# A nanobody against a DUF3303 domain-containing protein

The surface this nanobody covers combines a helical stretch with neighbouring β-strands, and offers hydrophobic side chains, charged groups and exposed backbone. It belongs to a DUF3303 domain-containing protein from Alphaproteobacteria. All structures and binding effects described here come from computation, with nothing measured.

Target sequence: MNVFFHGTISAGFEVLKTRIEDHMAGEMGKWVSEYRLADLGDGEVMCAMNVTDMESFGSLISSPEEAQWDIDNGAKYKSYMMEEMQDG

Starting nanobody, 113 residues: QVQLQESGGGLVQPGGSLRLSCAASGTSISNDNLGWYRQAPGKERELVASIFVLDFTNYAESVEGRFTISRDNVKNTLYLQMNSLKPEDTAMYYCRDQSDGSWGQGTQVTVSS

Here is the predicted structure of the unmutated complex.
């Protein structure tokens, strides 16, 4: 996993889950090999993704369409890059 | 919640340049998804440029090649460099922190001879 999102979604966890599933069935599935989504309650969520094409993924998530979807559903999240720790 | 303050708007002739600034306070914007929007009279607000993790950027087709979004994490400030301005760029320009849901109050850009 190399990308992490943490935030809230006013429309609720199930709305986010469906959106991610739809994206994975479409173009995102070409650029993300796996993900884990966690419901923390009260609209708080976390998502980890293994992004294999960062440019295509970045273009999708910064697109006007995704920006509008986030506004419409009250999605607010911070984004982080992750690097796997090496075990000796 | 982040506080956003735009500046740098004004009246400029076609072909001119302006640099908009959006000073953020309250929290760091370094991990935030950020954007510039504009709204012309009688039109809906539209995304002009966005900047995301690792400084991935996206631009509206109408401004690509003319506008450049950037950020300075030390100054906690988002920028929009606008070159080759056209009358069609006349609008109120807003910065948005998508990660926080905050909007600035806007800065007017007017392109007229």
């Amino acid at each position: 996993m190399n990308v992490f999102f943490h935030g809230t979604i006013s429309a609720g966890f199930e709305v986010l889950k469906t959106r991610i599933e739809d994206h994975m069935a479409g173009e995102m599935g070409k650029w993300v090999s796996e993900y884990r989504l966690a419901d923390l309650g009260d609209g708080e969520v976390m998502c980890a993704m293994n992004v294999t094409d960062m440019e295509s993924f970045g273009s999708l998530i910064s697109s006007p369409e995704e920006a509008q979807w986030d506004i419409d559903n009250g999605a607010k999240y911070k984004s982080y890059m992750m690097e796997e720790m090496q075990d000796g | 919640q982040v506080q956003l303050q735009e500046s740098g708007g004004g009246l400029v002739q076609p072909g001119g340049s302006l640099r908009l600034s959006c000073a953020a306070s309250g929290t760091s914007i370094s991990n935030d998804n950020l954007g510039w929007y504009r709204q012309a009279p009688g039109k809906e607000r539209e995304l002009v440029a966005s900047i995301f993790v690792l400084d991935f950027t996206n631009y509206a087709e109408s401004v690509e090649g003319r506008f450049t979004i950037s950020r300075d994490n030390v100054k906690n400030t988002l920028y929009l460099q606008m070159n080759s301005l056209k009358p069609e760029d006349t609008a109120m320009y807003y910065c948005r922190d998508q990660s926080d849901g905050s909007w600035g109050q806007g800065t007017q850009v007017t392109v007229s001879s």

Numbering is sequential along each chain, with no antibody scheme applied. At the start, the binder's CDR1 lies along the target strand around Ser79, CDR2 covers the helical region from Met54 to Ser62, and CDR3 reaches Asp70, Ile71 and Tyr77. Each round makes substitutions in the binder and compares the result with the baseline, the best design so far.

## Round 1: Asp32Asn and Gln98Leu

The Asp32Asn and Gln98Leu variant's predicted affinity sinks far below the baseline. In the starting binder, Asp32 in CDR1 forms a salt bridge with target Lys78, and Gln98 in CDR3 rests against target Asp70. The variant cannot be placed reliably, so its contacts are unknown. Losing a charge pair and bringing a hydrocarbon near an acid could each be costly. Neither substitution is kept.

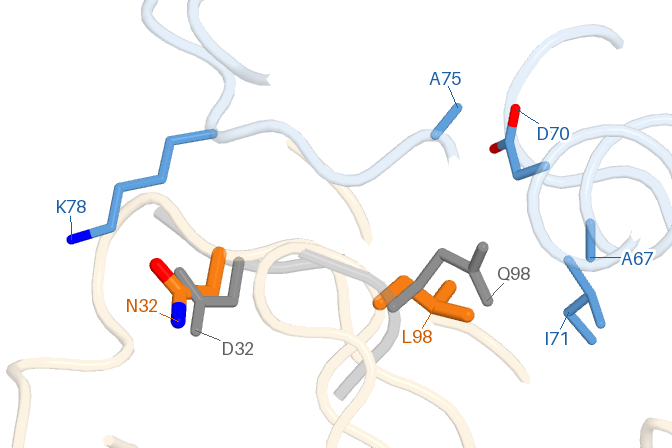
Asp32Asn and Gln98Leu near target Asp70, Ile71 and Lys78, with old side chains gray, new ones orange and target residues blue. Each close-up shows one of several predicted models, with close polar atoms joined by dashes; the text counts only contacts that most of the models share.

## Round 2: Asn33Arg and Asp100Glu

Two changes are made to the binder, Asn33Arg and Asp100Glu, and the computed outcome is an improvement. In CDR1, Asn33 hydrogen-bonds to target Ser79. Arg33 instead forms a salt bridge with target Asp70 and hydrogen bonds to Tyr77 and the Ile61 backbone. In CDR3, Asp100 only grazes target Lys76, whereas Glu100 pairs with Lys78. Binder Thr27, Ser28 and Asp32 also gain contacts with that lysine.

Both longer side chains reach an opposite charge, which plausibly explains the gain, though their shares are unknown. The pair enters the baseline.

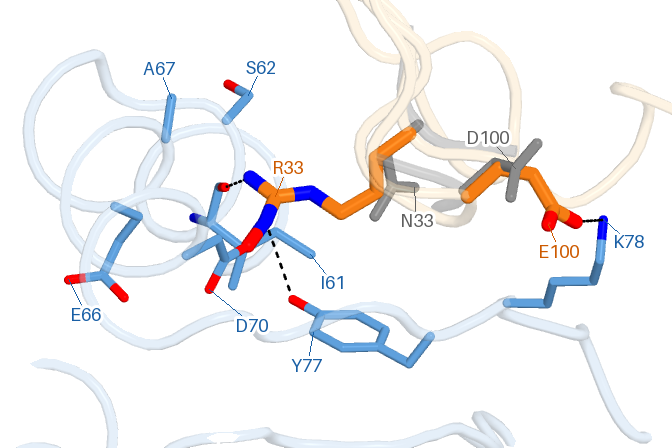
Asn33Arg and Asp100Glu with target Ile61, Asp70, Tyr77 and Lys78.

## Round 3: Ser99Leu

When you put Ser99Leu into the binder, predicted affinity falls sharply. Ser99 in CDR3 hydrogen-bonds to the backbone of target Tyr77, and the leucine variant yields no dependable model of the complex. A bulky side chain may not fit this close to the strand. Serine stays.

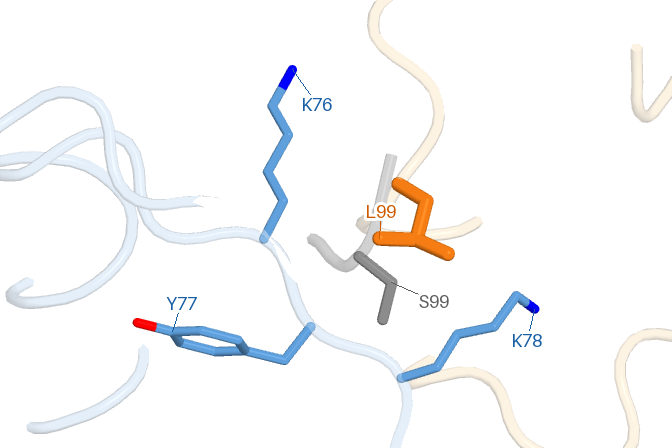
Ser99Leu beside target Lys76, Tyr77 and Lys78.

## Round 4: Gln98Tyr

With Gln98Tyr, the binder is predicted to rank below the baseline. Gln98 lies against target Ile71, and the tyrosine keeps that contact while adding Ala67. The contacts alone do not explain the decline, although a rigid ring may adapt less well to this helix than a flexible amide. Glutamine is retained.

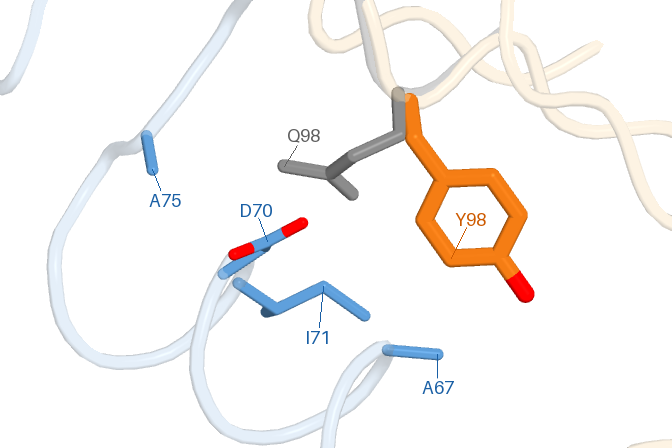
Gln98Tyr with target Ala67, Asp70, Ile71 and Ala75.

## Round 5: Asn58Gly

Carrying Asn58Gly, the binder forms a modelled interaction much stronger than the baseline's. Asn58 in CDR2 sits against target Ser62 and Pro64, which glycine only brushes. Elsewhere, binder Arg33 gains packing with target Asp70, Tyr37 with Ile71, and Val53 with Phe5. The Lys78 contacts gained by binder Thr27, Ser28 and Asp32 in round 2 disappear.

Removing the side chain probably lets the binder settle more closely against the helical region. Gly58 joins the baseline.

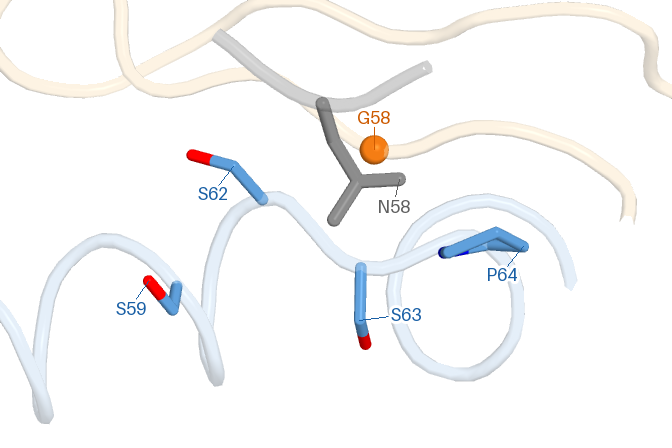
Asn58Gly beside target Ser62 and Pro64.

## Round 6: Phe52Ile and Val53Leu

Once Phe52Ile and Val53Leu are in the sequence, affinity is expected to be higher. Both sit in CDR2. Phe52 contacts target Phe5, Ile61, Ser62 and Ser79, while the smaller Ile52 covers Ile61, Ser62 and Tyr77. Val53 reaches only target Phe5, but Leu53 spreads across Val3, Phe57, Ile61, Ser79 and Met81. A backbone hydrogen bond to target Ser62 also shifts from binder Phe56 to Thr57.

Moving bulk from position 52 to 53 appears to fill the hydrophobic patch between helix and strands better. Neither substitution is tested alone, and both are carried forward.

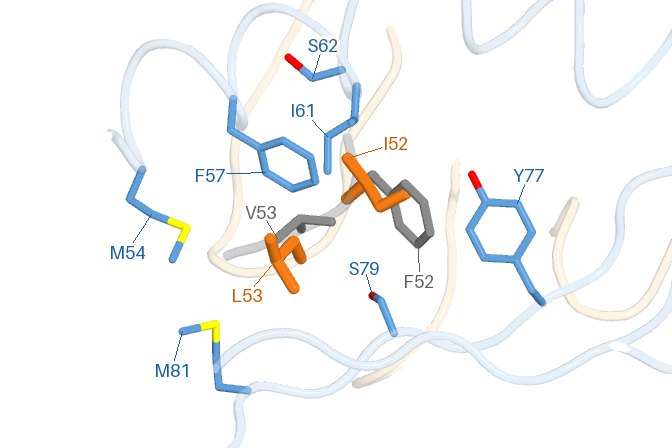
Phe52Ile and Val53Leu with target Phe57, Ile61, Ser62, Tyr77, Ser79 and Met81.

## Round 7: Arg33Leu

The Arg33Leu variant's affinity probably drops below the baseline in the prediction. Arg33 holds a salt bridge to target Asp70, hydrogen-bonds to Tyr77 and the Ile61 backbone, and lies against Ala67. Leucine makes only glancing contact with Asp70 and Tyr77. Shorter and nonpolar, it cannot replace these bonds, which likely accounts for the loss. Arginine stays.

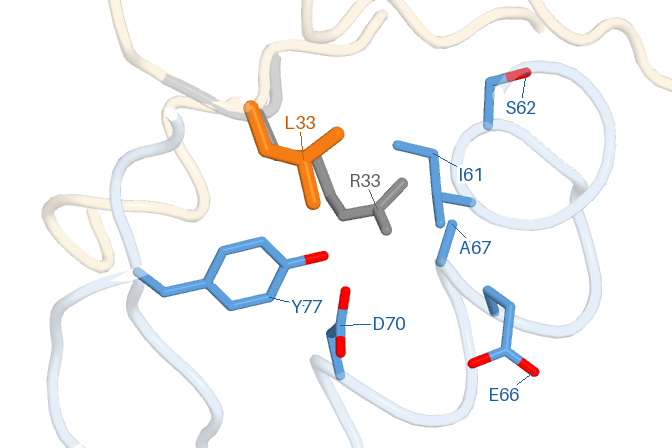
Arg33Leu with target Ile61, Ala67, Asp70 and Tyr77.

## Round 8: Phe56Tyr

The binder receives Phe56Tyr, and the computed outcome is essentially no change. Either ring at this CDR2 position lies on target Met54, Glu55 and Gly58, while binder Leu53 loses touch with target Val3 and Ser79. The shared aromatic face seems to do the work, with the hydroxyl finding no partner. The baseline keeps phenylalanine.

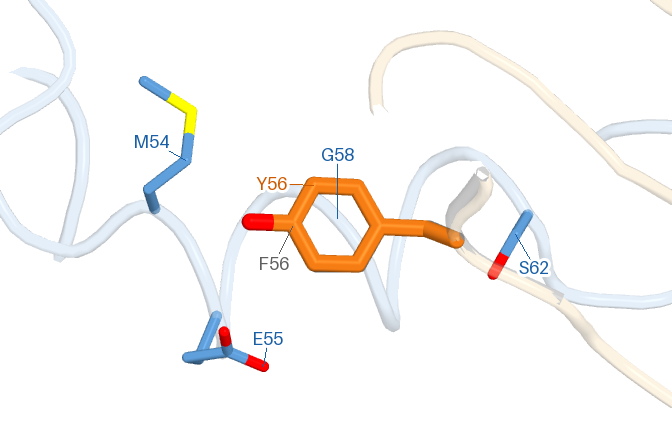
Phe56Tyr against target Met54, Glu55 and Gly58.

## Round 9: Arg33Tyr

When you put Arg33Tyr into the binder, modelled affinity falls. Tyrosine preserves arginine's hydrogen bond to the target Ile61 backbone and its contact with Ala67, but loses the Asp70 salt bridge and the Tyr77 hydrogen bond. Together with round 7, this suggests that reach and a hydroxyl cannot stand in for arginine's charged, multiply bonding tip. The substitution is dropped.

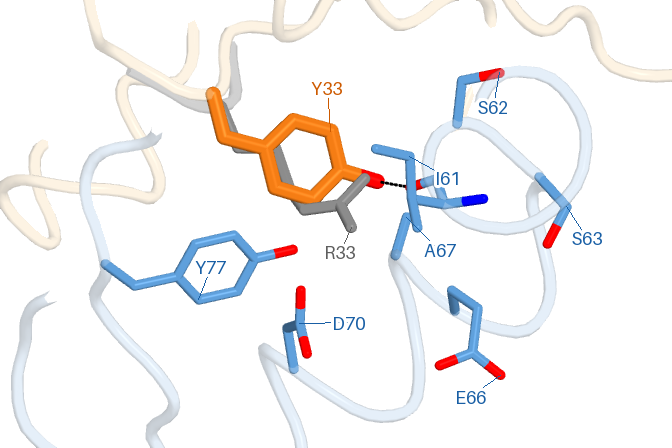
Arg33Tyr with target Ile61, Ala67, Asp70 and Tyr77.

## Round 10: Asn31Asp and Leu53Val

With Asn31Asp and Leu53Val, the binder ranks far below the baseline in predicted binding. Asn31 in CDR1 lies against target Lys78 and Tyr80 and bonds to the Ser79 backbone through both its main chain and its side chain. Asp31 keeps only the main-chain bond, consistent with a carboxylate being unable to donate a hydrogen bond. Val53 retains target Ser79 but gives up leucine's contacts with Val3, Phe57, Ile61 and Met81. Either loss could drive the result, and neither substitution is kept.

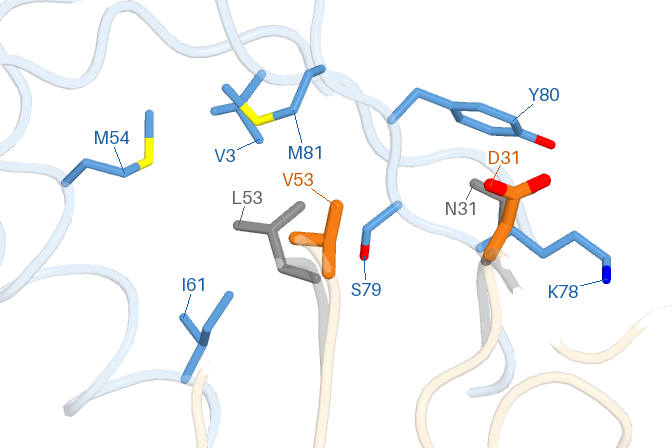
Asn31Asp and Leu53Val with target Val3, Ile61, Lys78, Ser79, Tyr80 and Met81.

## Round 11: Asp32Glu and Tyr59Trp

Carrying Asp32Glu and Tyr59Trp, the binder is predicted to interact more weakly than the baseline. Glu32 keeps the salt bridge to target Lys78 and adds packing there, while binder Asn31 loses its contact with that lysine. In CDR2, Trp59 skims target Pro64 just as tyrosine does. These small shifts do not clearly explain the decline, and the baseline is unchanged.

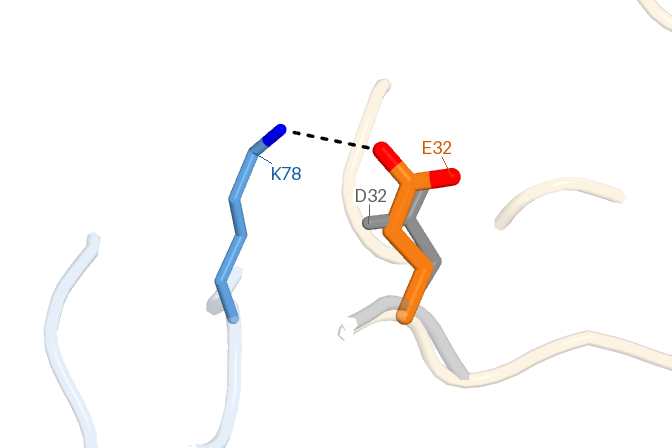
Asp32Glu beside target Lys78.

## Round 12: Ser99Glu

Once Ser99Glu is in the sequence, computed affinity is much lower. Glutamate keeps a hydrogen bond to the target Tyr77 backbone and adds packing on Tyr77 and Lys78. However, binder Gln98 loses its bond to the target Asp70 backbone, Leu47 loses Ala67, and Leu53 loses Phe57. As with leucine in round 3, the larger side chain may keep the binder from seating properly. Serine remains.

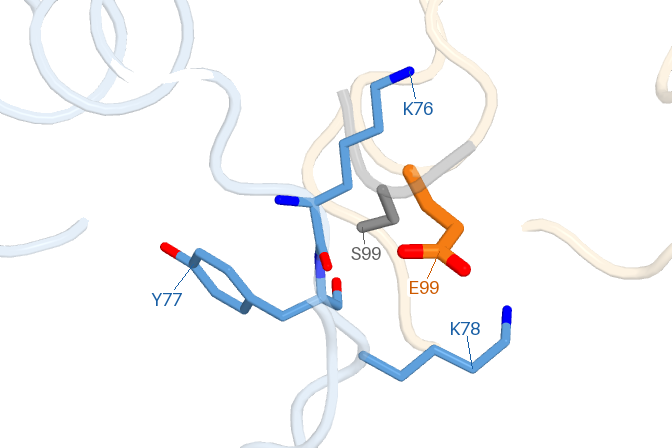
Ser99Glu with target Lys76, Tyr77 and Lys78.

## Round 13: Leu53Met

The Leu53Met variant's predicted affinity stays about level with the baseline. Methionine shares leucine's contacts with target Val3, Phe57 and Ile61, and trades Ser79 and Met81 for Phe5. The patch seems to accept either shape of a fairly large hydrophobic side chain. Leucine is retained.

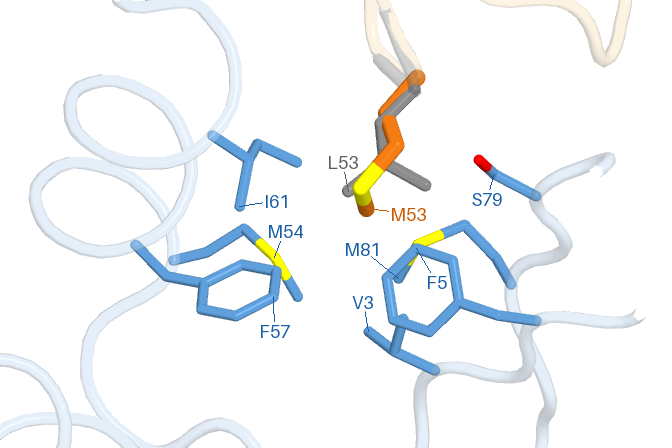
Leu53Met among target Val3, Phe5, Phe57, Ile61, Ser79 and Met81.

## Round 14: Ile52His and Thr57Gln

The binder takes Ile52His and Thr57Gln together, and the modelled outcome is a steep decline. His52 keeps isoleucine's packing on target Ile61 and Tyr77 and adds a hydrogen bond to Tyr77, but leaves Ser62. Gln57 in CDR2 makes the same backbone bond to Ser62 as threonine, and binder Leu53 loses target Phe57. A polar ring may be poorly suited to this hydrophobic spot, though an effect of Gln57 cannot be excluded. Both are discarded.

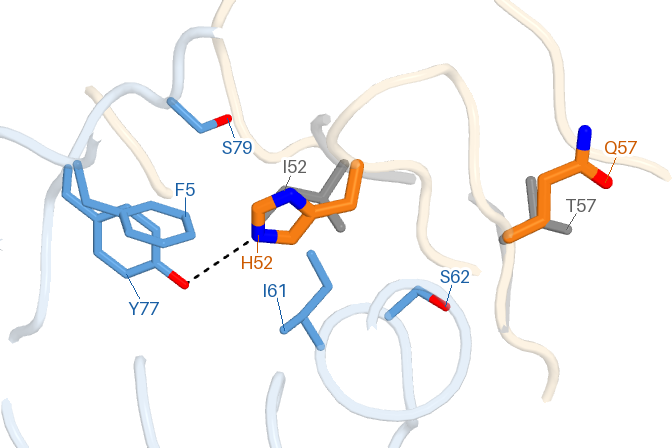
Ile52His and Thr57Gln with target Ile61, Ser62 and Tyr77.

## Round 15: Leu53Gln and Ser99Glu

When you put Leu53Gln and Ser99Glu into the binder, expected affinity falls steeply. No trustworthy complex emerges, so the fate of Leu53's hydrophobic contacts and Ser99's bond to target Tyr77 is unknown. An amide probably suits the patch around target Phe57 poorly, but Ser99Glu alone already brings a large predicted loss, so this round says little about Gln53. Neither is kept.

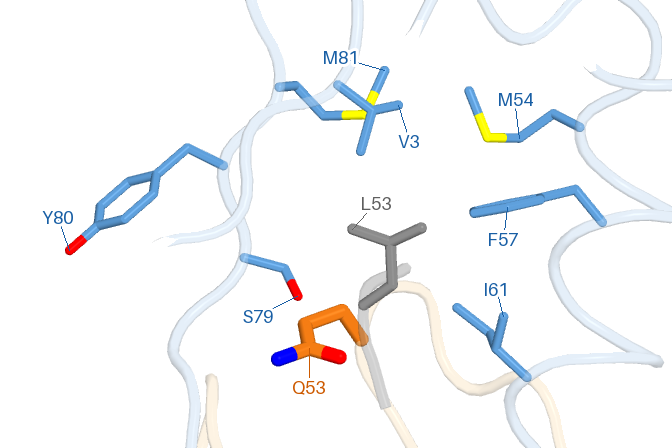
Leu53Gln with target Val3, Phe57, Ile61, Ser79 and Met81.

## Round 16: Leu54Arg

With Leu54Arg, the binder likely ranks alongside the baseline in computed binding. Both residues at this CDR2 position touch target Met81. Arginine's hydrocarbon stem can presumably supply that contact while its charge faces solvent. Leucine stays in the baseline.

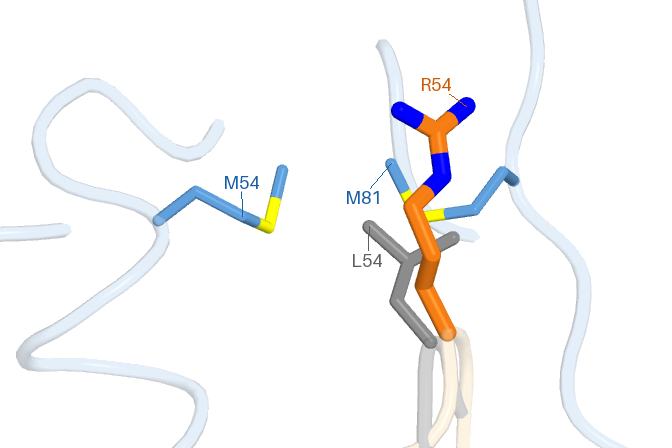
Leu54Arg near target Met54 and Met81.

## Round 17: Arg33Tyr and Gln98Tyr

Carrying Arg33Tyr and Gln98Tyr, the binder forms a far weaker predicted interaction than the baseline. Tyr33 lies against target Ala67 and Tyr77 with none of arginine's polar bonds. In this baseline, Gln98 hydrogen-bonds to the backbones of target Asp70 and Ala75, whereas Tyr98 only packs on Ala67 and Ile71. Each substitution also fares worse alone, and together they strip away the polar bonds around Asp70, a plausible cause of the larger loss. Both are dropped.

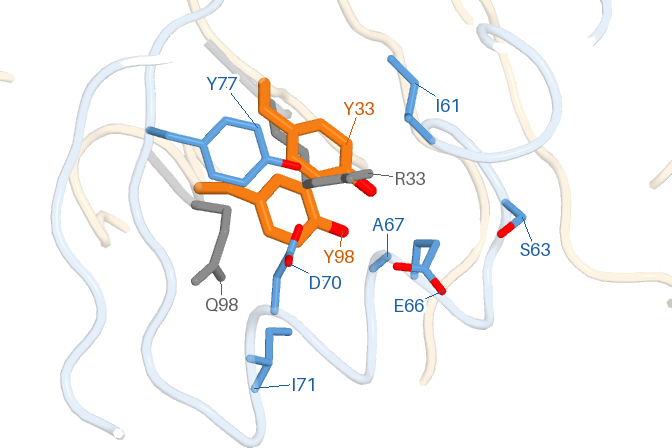
Arg33Tyr and Gln98Tyr with target Ile61, Ala67, Asp70, Ile71 and Tyr77.

## Round 18: Gly58His

Once Gly58His is in the sequence, predicted affinity is much lower. In this baseline, Gly58 forms a backbone-to-backbone hydrogen bond with target Ser62. Histidine loses it and rests on Pro64, while binder framework residues Leu47 and Tyr37 lose target Pro64 and Ile71, respectively. Like the original asparagine, histidine appears to obstruct a close approach. Glycine stays.

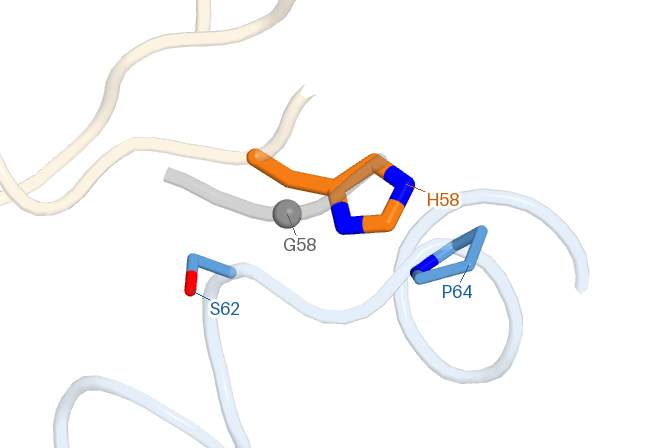
Gly58His beside target Ser62 and Pro64.

## The final design

The best design overall is the one from round 6, carrying Asn33Arg, Phe52Ile, Val53Leu, Asn58Gly and Asp100Glu. Its predicted binding is far better than that of the starting nanobody, and its interface is modelled with confidence.

Final sequence: QVQLQESGGGLVQPGGSLRLSCAASGTSISNDRLGWYRQAPGKERELVASIILLDFTGYAESVEGRFTISRDNVKNTLYLQMNSLKPEDTAMYYCRDQSEGSWGQGTQVTVSS

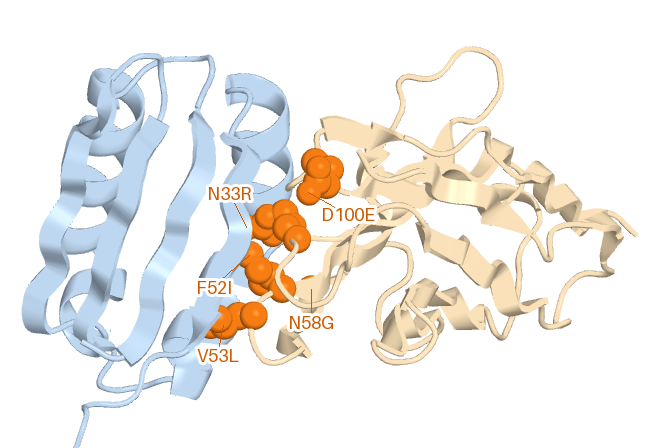
The whole final complex, with the target pale blue, the binder pale orange and the side chains that differ from the start as orange spheres.

## What this target wants from a binder

The predictions favor hydrophobic CDR2 side chains over the patch between helix and strands. Binder Ile52 covers target Ile61 and Tyr77, and leucine or methionine at 53 reaches Val3 and Phe57. Phenylalanine and tyrosine serve about equally at 56, and position 54 tolerates arginine.

Around that patch, the models favor well-placed polar groups. Binder Arg33 pairs with target Asp70, Gln98 bonds to the nearby backbone, and Asn31 bonds to the Ser79 backbone. Binder Asp32 and Glu100 both pair with target Lys78, although neither is tested in isolation.

Where the binder meets the target backbone most closely, the predictions favor small residues: glycine at 58 and serine at 99. They argue against added bulk at those two positions, leucine or tyrosine at 33, and tyrosine at 98. Shrinking position 53 or making 52 or 53 polar also looks unfavorable, though that evidence comes only from paired substitutions.